# Editing a nanobody against a reductoisomerase N-terminal domain protein

The starting design was a 125-residue nanobody directed at a 1-deoxy-D-xylulose 5-phosphate reductoisomerase N-terminal domain-containing protein from a Chloroflexota bacterium.

Target: MVIKKKGLAILGSTGSIGTQTLDIVRSFPNNFKVIGLAANNNIACLKNQIEEFSPKSISFNPSSPNKHFLKHFSYSNILMEDMVKDPDVDIVIAATNGCSSLKPIIEAINSKKKNWSCK

Starting design: QVQLVESGGGVVQTGDSLMLSCTVSGHISDDARLGWFRQTPRKQREFVAAIGWKRDITIYGNSVKGRFTVSRDNAKNMVYLRMNSLKPEDTAVYFCAVGEEPGLSPLNPDNYDYWGQGTQVTVSS

Predicted structure:
């Protein structure tokens, strides 16, 4: 029997909700894999997340002055729209403004819901 | 069934360059990554470098950044590790490994499914 890990795309991965989502992934490494990480300007944090989670794809602000932190990884900077369309993505965590609670993220991960967002 | 064979190891002097090769036999996922690890007696395997099998993703361990380069030739089913500015502390058995699932840490050897037998690199002072 093959146990399939749920693929996550985390929009806003370096913000409060995004980092808390990754804490949950660390607690359940046999249940989740990190397919996509998307950030805006906190490229240093994104770099550390890439080193830890080895995502399939990343997205960041192409105008960020800090993008040089990523040059050793050779990632292409893709659109979040394309990231979430990847067939390996089972769950989308939209960790943007308007959501300050960990509870909806925990429920989405535990229930394995396909699409979850917080507005 | 995936098999990995390392080659290119040997005895070199401090400051020399050496290129290791890893030949991949069998089918592996387009989402796979190939990692290079090294091990000395009495120590855990240390992450050296990784490259995506089909994706342009490379990552390096801190001790080798700027000195080592990982690359691949998919037409030949090979991955390479070019080691420049070698130091005595680079002396180790070097292994290539394949992990098929994306989104898992490349630094953790437990995330790799297939391993080669290893090739010895010895750097004399």
């Amino acid at each position: 029997m093959v146990i399939k890990k749920k693929g996550l795309a985390i929009l806003g991965s370096t913000g409060s909700i995004g980092t808390q989502t990754l804490d949950i992934v660390r607690s359940f490494p046999n249940n989740f894999k990190v397919i996509g990480l998307a950030a805006n300007n906190n490229i240093a944090c994104l770099k550390n997340q890439i080193e830890e989670f080895s995502p399939k794809s990343i997205s960041f602000n192409p105008s960020s002055p800090n993008k040089h932190f990523l040059k050793h990884f050779s990632y292409s900077n893709i659109l979040m729209e394309d990231m979430v369309k990847d067939p390996d993505v089972d769950i989308v965590i939209a960790a943007t403004n308007g959501c300050s609670s960990l509870k909806p993220i925990i429920e989405a991960i535990n229930s394995k819901k396909k699409n979850w967002s917080c507005k | 069934q995936v098999q990995l064979v390392e080659s290119g190891g040997g005895v070199v002097q401090t400051g020399d360059s050496l290129m290791l090769s890893c030949t991949v036999s069998g089918h592996i996922s387009d989402d796979a990554r190939l990692g290079w690890f090294r091990q000395t007696p009495r120590k855990q395997r240390e992450f050296v470098a990784a490259i995506g099998w089909k994706r342009d993703i490379t990552i390096y361990g801190n001790s080798v950044k700027g000195r080592f380069t990982v690359s691949r030739d998919n037409a030949k089913n090979m991955v390479y590790l070019r080691m420049n500015s070698l130091k005595p502390e680079d002396t180790a058995v070097y292994f290539c490994a394949v992990g098929e699932e994306p989104g898992l840490s490349p630094l953790n050897p437990d995330n790799y499914d297939y391993w080669g037998q290893g090739t010895q690199v010895t750097v004399s002072s």

The nanobody sat on the target mainly through its CDR3 loop. Binder G103 formed backbone hydrogen bonds with target V34 and S54, while binder L104 lay against target K5 and K33 and bonded, backbone to backbone, with F53. Binder P102 rested on target K56, and I57, in CDR2, on target Y75. Numbering is sequential along each chain and follows no antibody scheme.

All structures and binding outcomes here were predicted by computer, not measured. Each round tested an edit on the working design, the best up to that point.

## Round 1: R55W

Binder R55, in CDR2, only grazed target K56. Predicted affinity after R55W was greatly reduced, and the variant could not be placed reliably on the target. The rigid indole may have fitted poorly where arginine could bend, although so faint a contact hardly explains the loss.

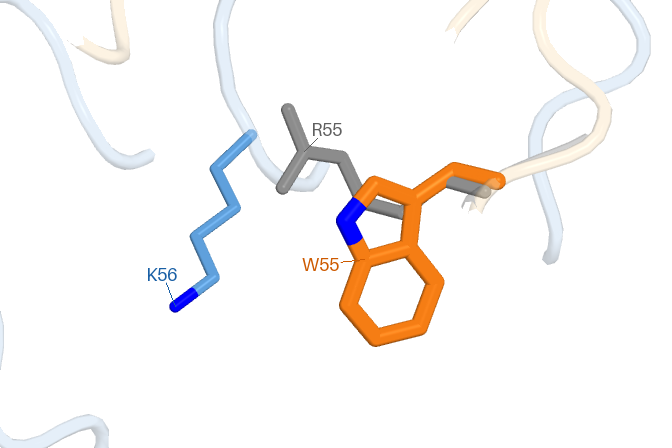
R55W laid onto the earlier pose near target K56, with the old side chain gray, the new one orange and the target's residues blue. In every panel, a dashed line is a polar contact in that particular model; a bond that most other predictions lack is treated as absent in the text.

## Round 2: L107K

Binder L107, in CDR3, had no consistent contact with the target. L107K was expected to improve binding and entered the working design. The lysine found no steady partner either, but binder R55 now rested against target S74. The benefit was probably indirect.

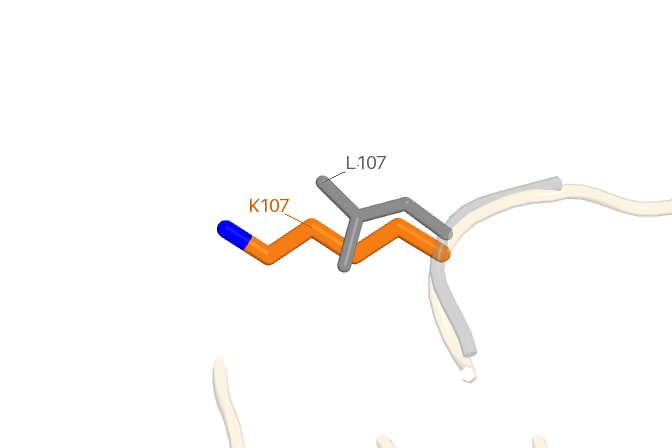
L107K, with the old binder laid onto the new pose and no target residue close enough to draw.

## Round 3: L104G

L104G removed the binder side chain lying against target K5 and K33. For predicted binding, the edit was very harmful, and no dependable pose emerged. Leucine probably covered the nonpolar stems of these lysines, which glycine cannot do.

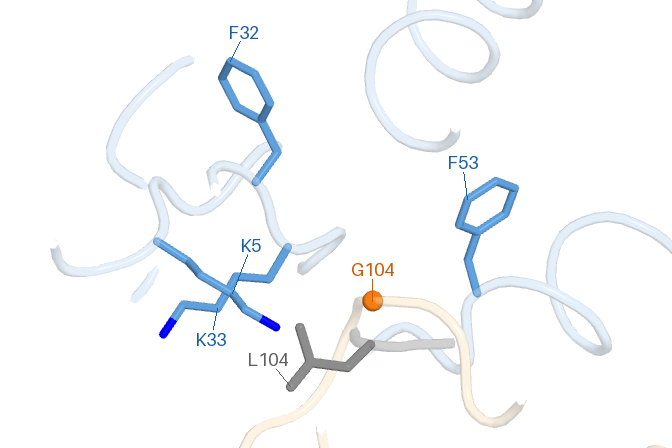
L104G beside target K5, F32, K33 and F53.

## Round 4: G103A

G103A added a methyl group where the binder's backbone bonded with target V34 and S54. Computed affinity fell sharply, leaving the binding position uncertain. Glycine may have been needed for a close approach, or for a backbone shape that other residues adopt poorly.

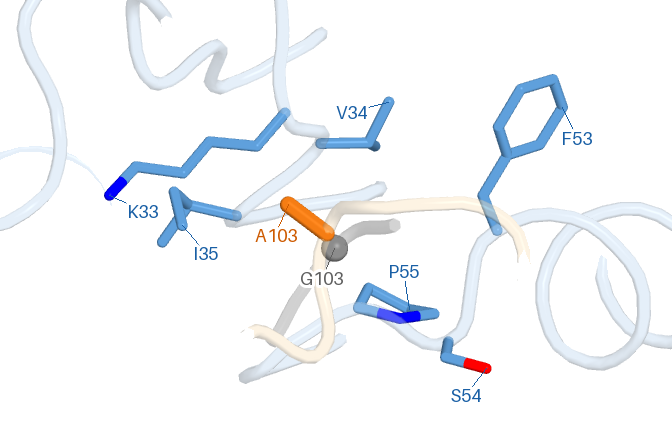
G103A laid onto the earlier pose, near target V34, F53 and S54.

## Round 5: G52S

Binder G52, in CDR2, made no lasting target contact. G52S was expected to leave binding about as it was, and was not kept. Serine likewise stayed out of contact, and binder R55 lost its packing against target S74 at little apparent cost.

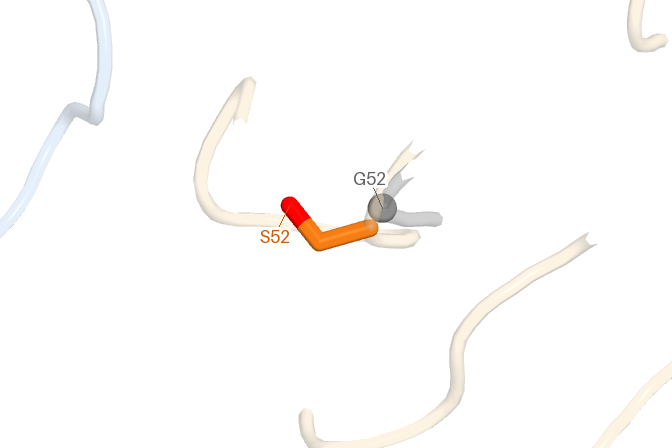
G52S, with no target residue near enough to show.

## Round 6: L104R

L104R put a long, charged side chain where the binder's leucine met target K5 and K33. For modelled binding, this was harmful. Arginine retained that packing and the backbone bond with target F53, and added a hydrogen bond to the backbone of P29. However, its positive charge lay near that of K5, and binder I57 lost a contact with target E51. These costs probably outweighed the new bond.

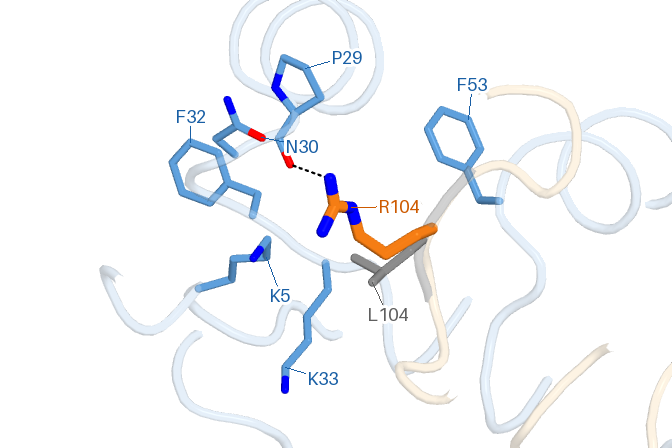
L104R among target K5, P29, K33 and F53.

## Round 7: L104K

L104K exchanged the same leucine, beside target K5 and K33, for lysine. Predicted affinity dropped steeply, with no trustworthy pose. Charge repulsion was again plausible, together with the loss of leucine's branched, nonpolar shape.

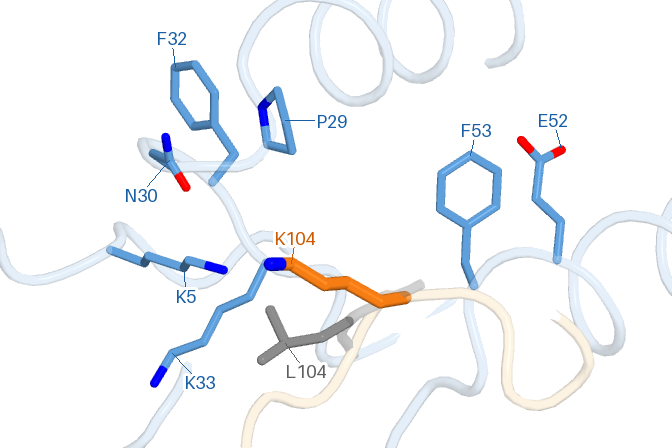
L104K near target K5, P29, K33 and F53.

## Round 8: R33S

Binder R33, in CDR1, brushed target S54. R33S was expected to make little difference, so arginine stayed. Serine touched S54 just as lightly. Binder D31 gained a salt bridge with target K56 but approached the like-charged target D88. Binder D56 met target S74, while binder R55 and I57 lost packing with S74 and E51, respectively. Gains and losses may have cancelled.

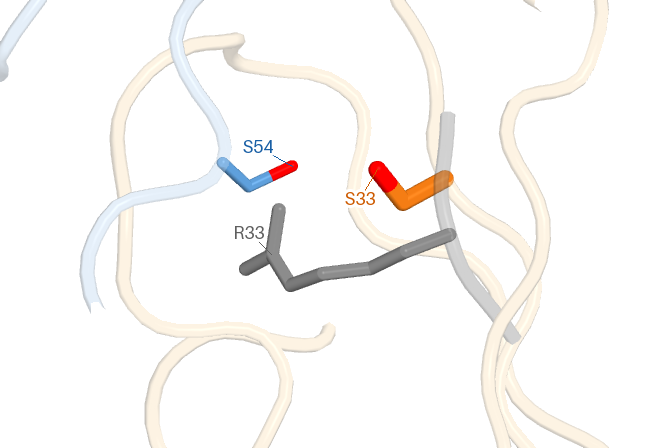
R33S beside target S54.

## Round 9: G103D

G103D introduced a carboxylate at the binder glycine bonded to target V34 and S54. For predicted binding, it was severely detrimental, and no clear pose was found. Since uncharged alanine had also fared badly, crowding or backbone strain was a likelier cause than charge.

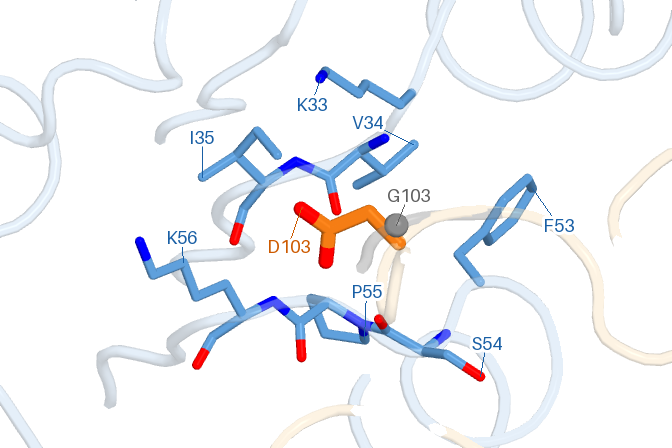
G103D laid onto the earlier pose, near target K33, V34, S54 and K56.

## Round 10: G103M

G103M placed a flexible, nonpolar side chain at that same backbone contact with target V34 and S54. Computed affinity was much lower, and the complex could not be modelled with confidence. Flexibility apparently did not offset the added bulk.

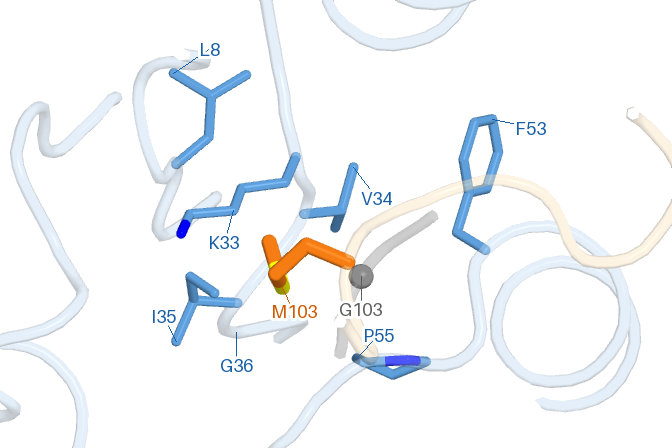
G103M laid onto the earlier pose, near target L8, V34, I35 and F53.

## Round 11: G103L

G103L substituted branched leucine for the glycine paired with target V34 and S54. It was expected to weaken binding greatly, and again gave no reliable pose. Small, acidic and hydrophobic replacements had fared alike, suggesting that this site accommodated no side chain.

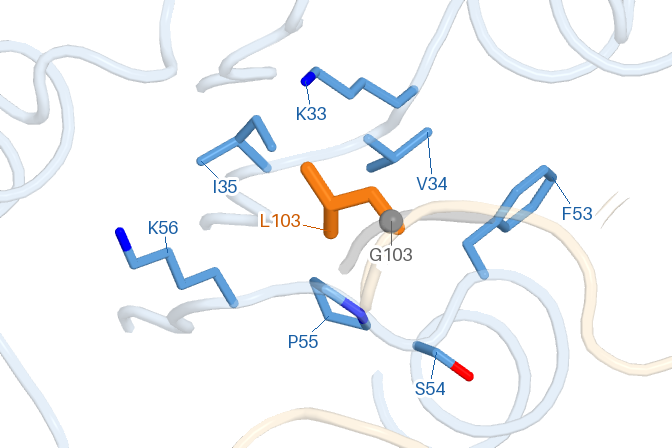
G103L laid onto the earlier pose, near target V34, F53, S54 and P55.

## Round 12: D56G

Binder D56, in CDR2, skimmed target H72, F73 and S74. For modelled binding, D56G was beneficial and was carried forward with L107K. The glycine's backbone hydrogen-bonded to that of target S74, perhaps because the loop could now turn more freely. Binder D31 gained a salt bridge with target K56, while binder R55 gave up a bond to the K56 backbone and its packing against target Y75.

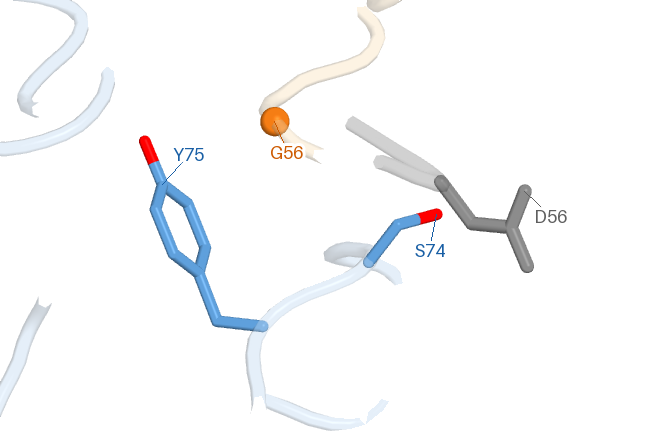
D56G near target S74 and Y75, with the old binder laid onto the new pose.

## Round 13: L104N

L104N replaced the binder leucine against target K5 and K33 with a polar residue of similar size. Predicted affinity was greatly reduced. Asparagine kept the backbone bond with target F53 and hydrogen-bonded to K5, but the packing against the lysines disappeared. Binder R55 also engaged target K56. The new contacts apparently could not replace the nonpolar one.

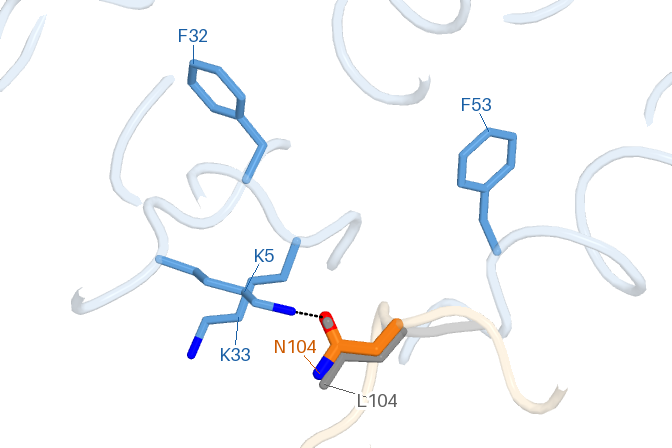
L104N beside target K5, F32, K33 and F53.

## Round 14: L104G

L104G again removed the side chain touching target K5 and K33, now in a binder carrying D56G. It was expected to weaken binding severely, and yielded no credible pose. The altered CDR2 seemingly had not lessened the need for leucine.

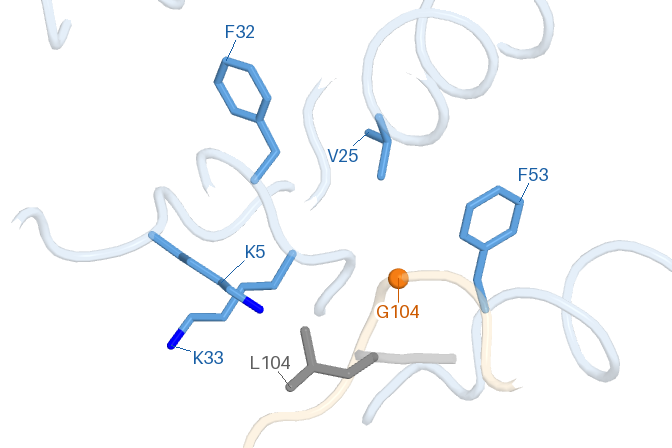
L104G near target K5, V25, K33 and F53.

## Round 15: P106A

Binder P106, in CDR3, made only glancing contact with target E51, E52 and S54. For predicted binding, P106A was highly beneficial and joined the working design. The pose shifted, and A106 formed a backbone hydrogen bond with target E52. Proline lacks a backbone NH, so alanine probably supplied a missing donor while freeing the loop.

Binder R33 now bonded to the backbone of target E51 and E52, and binder R55 to that of S74. In exchange, binder D31 let go of target K56, and G56 lost its bond with target S74. The gain may therefore have reflected the whole rearrangement.

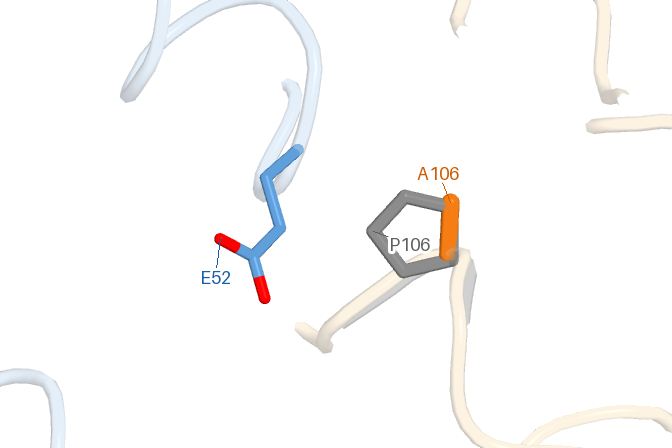
P106A beside target E52, with the old binder laid onto the new pose.

## Round 16: L104Y

In the shifted pose, binder L104 nestled against target K5, P29 and K33. Computed affinity after L104Y was reduced. Tyrosine still lay against the lysines and hydrogen-bonded to K5, but no longer packed with P29. Binder E101 also lost its packing and salt bridge with K5, suggesting that the larger ring disturbed its surroundings.

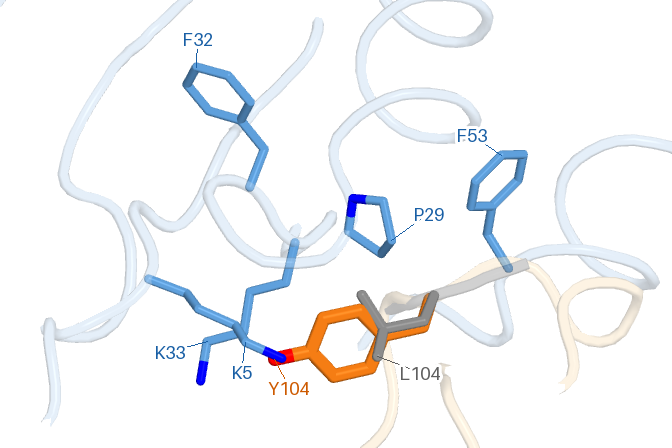
L104Y among target K5, P29, F32, K33 and F53.

## Round 17: P102R

Binder P102 by now only brushed target K33, F53 and S54. P102R was expected to leave binding essentially unchanged and was not adopted. Arginine bonded to the backbone of target S54 and P55 and lay along K56, while binder R55 lost a hydrogen bond with target Y75. That loss, and the cost of ordering a long side chain, may have offset the gains.

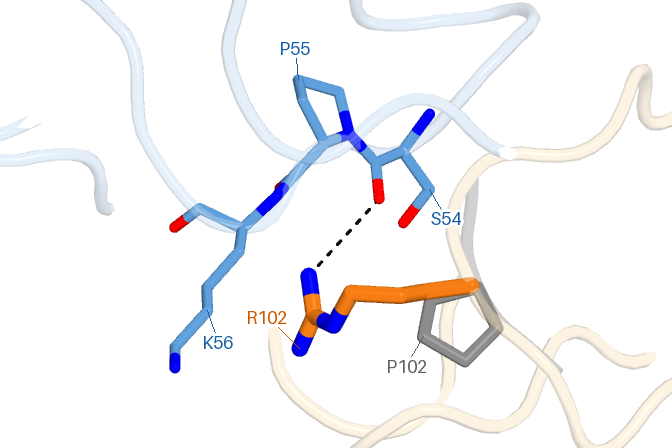
P102R beside target S54, P55 and K56.

## The final design and what the target favored

The best design carried L107K, D56G and P106A. Its interface was modelled with confidence, and it was predicted to bind far better than the starting design.

Final design: QVQLVESGGGVVQTGDSLMLSCTVSGHISDDARLGWFRQTPRKQREFVAAIGWKRGITIYGNSVKGRFTVSRDNAKNMVYLRMNSLKPEDTAVYFCAVGEEPGLSAKNPDNYDYWGQGTQVTVSS

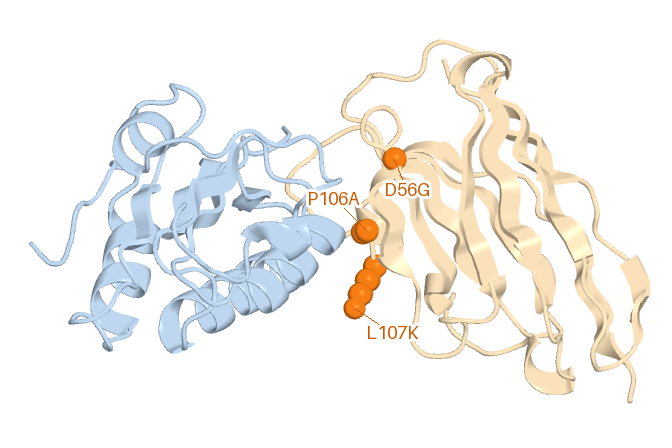
The final complex, with the target pale blue, the binder pale orange and the side chains that differ from the start as orange spheres.

The predictions favored a CDR3 whose backbone could bond directly with the target's: glycine at binder position 103, paired with target V34 and F53, and alanine in place of proline at 106, paired with E52. Position 104 called for a medium-sized, nonpolar side chain, leucine, against target K5, P29 and K33. Alongside these, binder E101 formed salt bridges with the same lysines and S105 hydrogen-bonded to target E52, although neither position was varied.

Outside CDR3, binder R33 held the backbone of target E51 and E52, and binder R55 engaged S74 and Y75. The binder's nonpolar I57 lay against target E51, F73 and Y75, and its I59 against E51 and E52. Glycine at binder position 56 and lysine at 107 were favored when introduced, though neither made a steady contact in the final complex.

The predictions argued against adding a side chain at binder position 103, placing tryptophan at 55, or replacing L104 with glycine or a polar, positive or bulky aromatic residue. At 104, a new hydrogen bond never made up for the loss of leucine.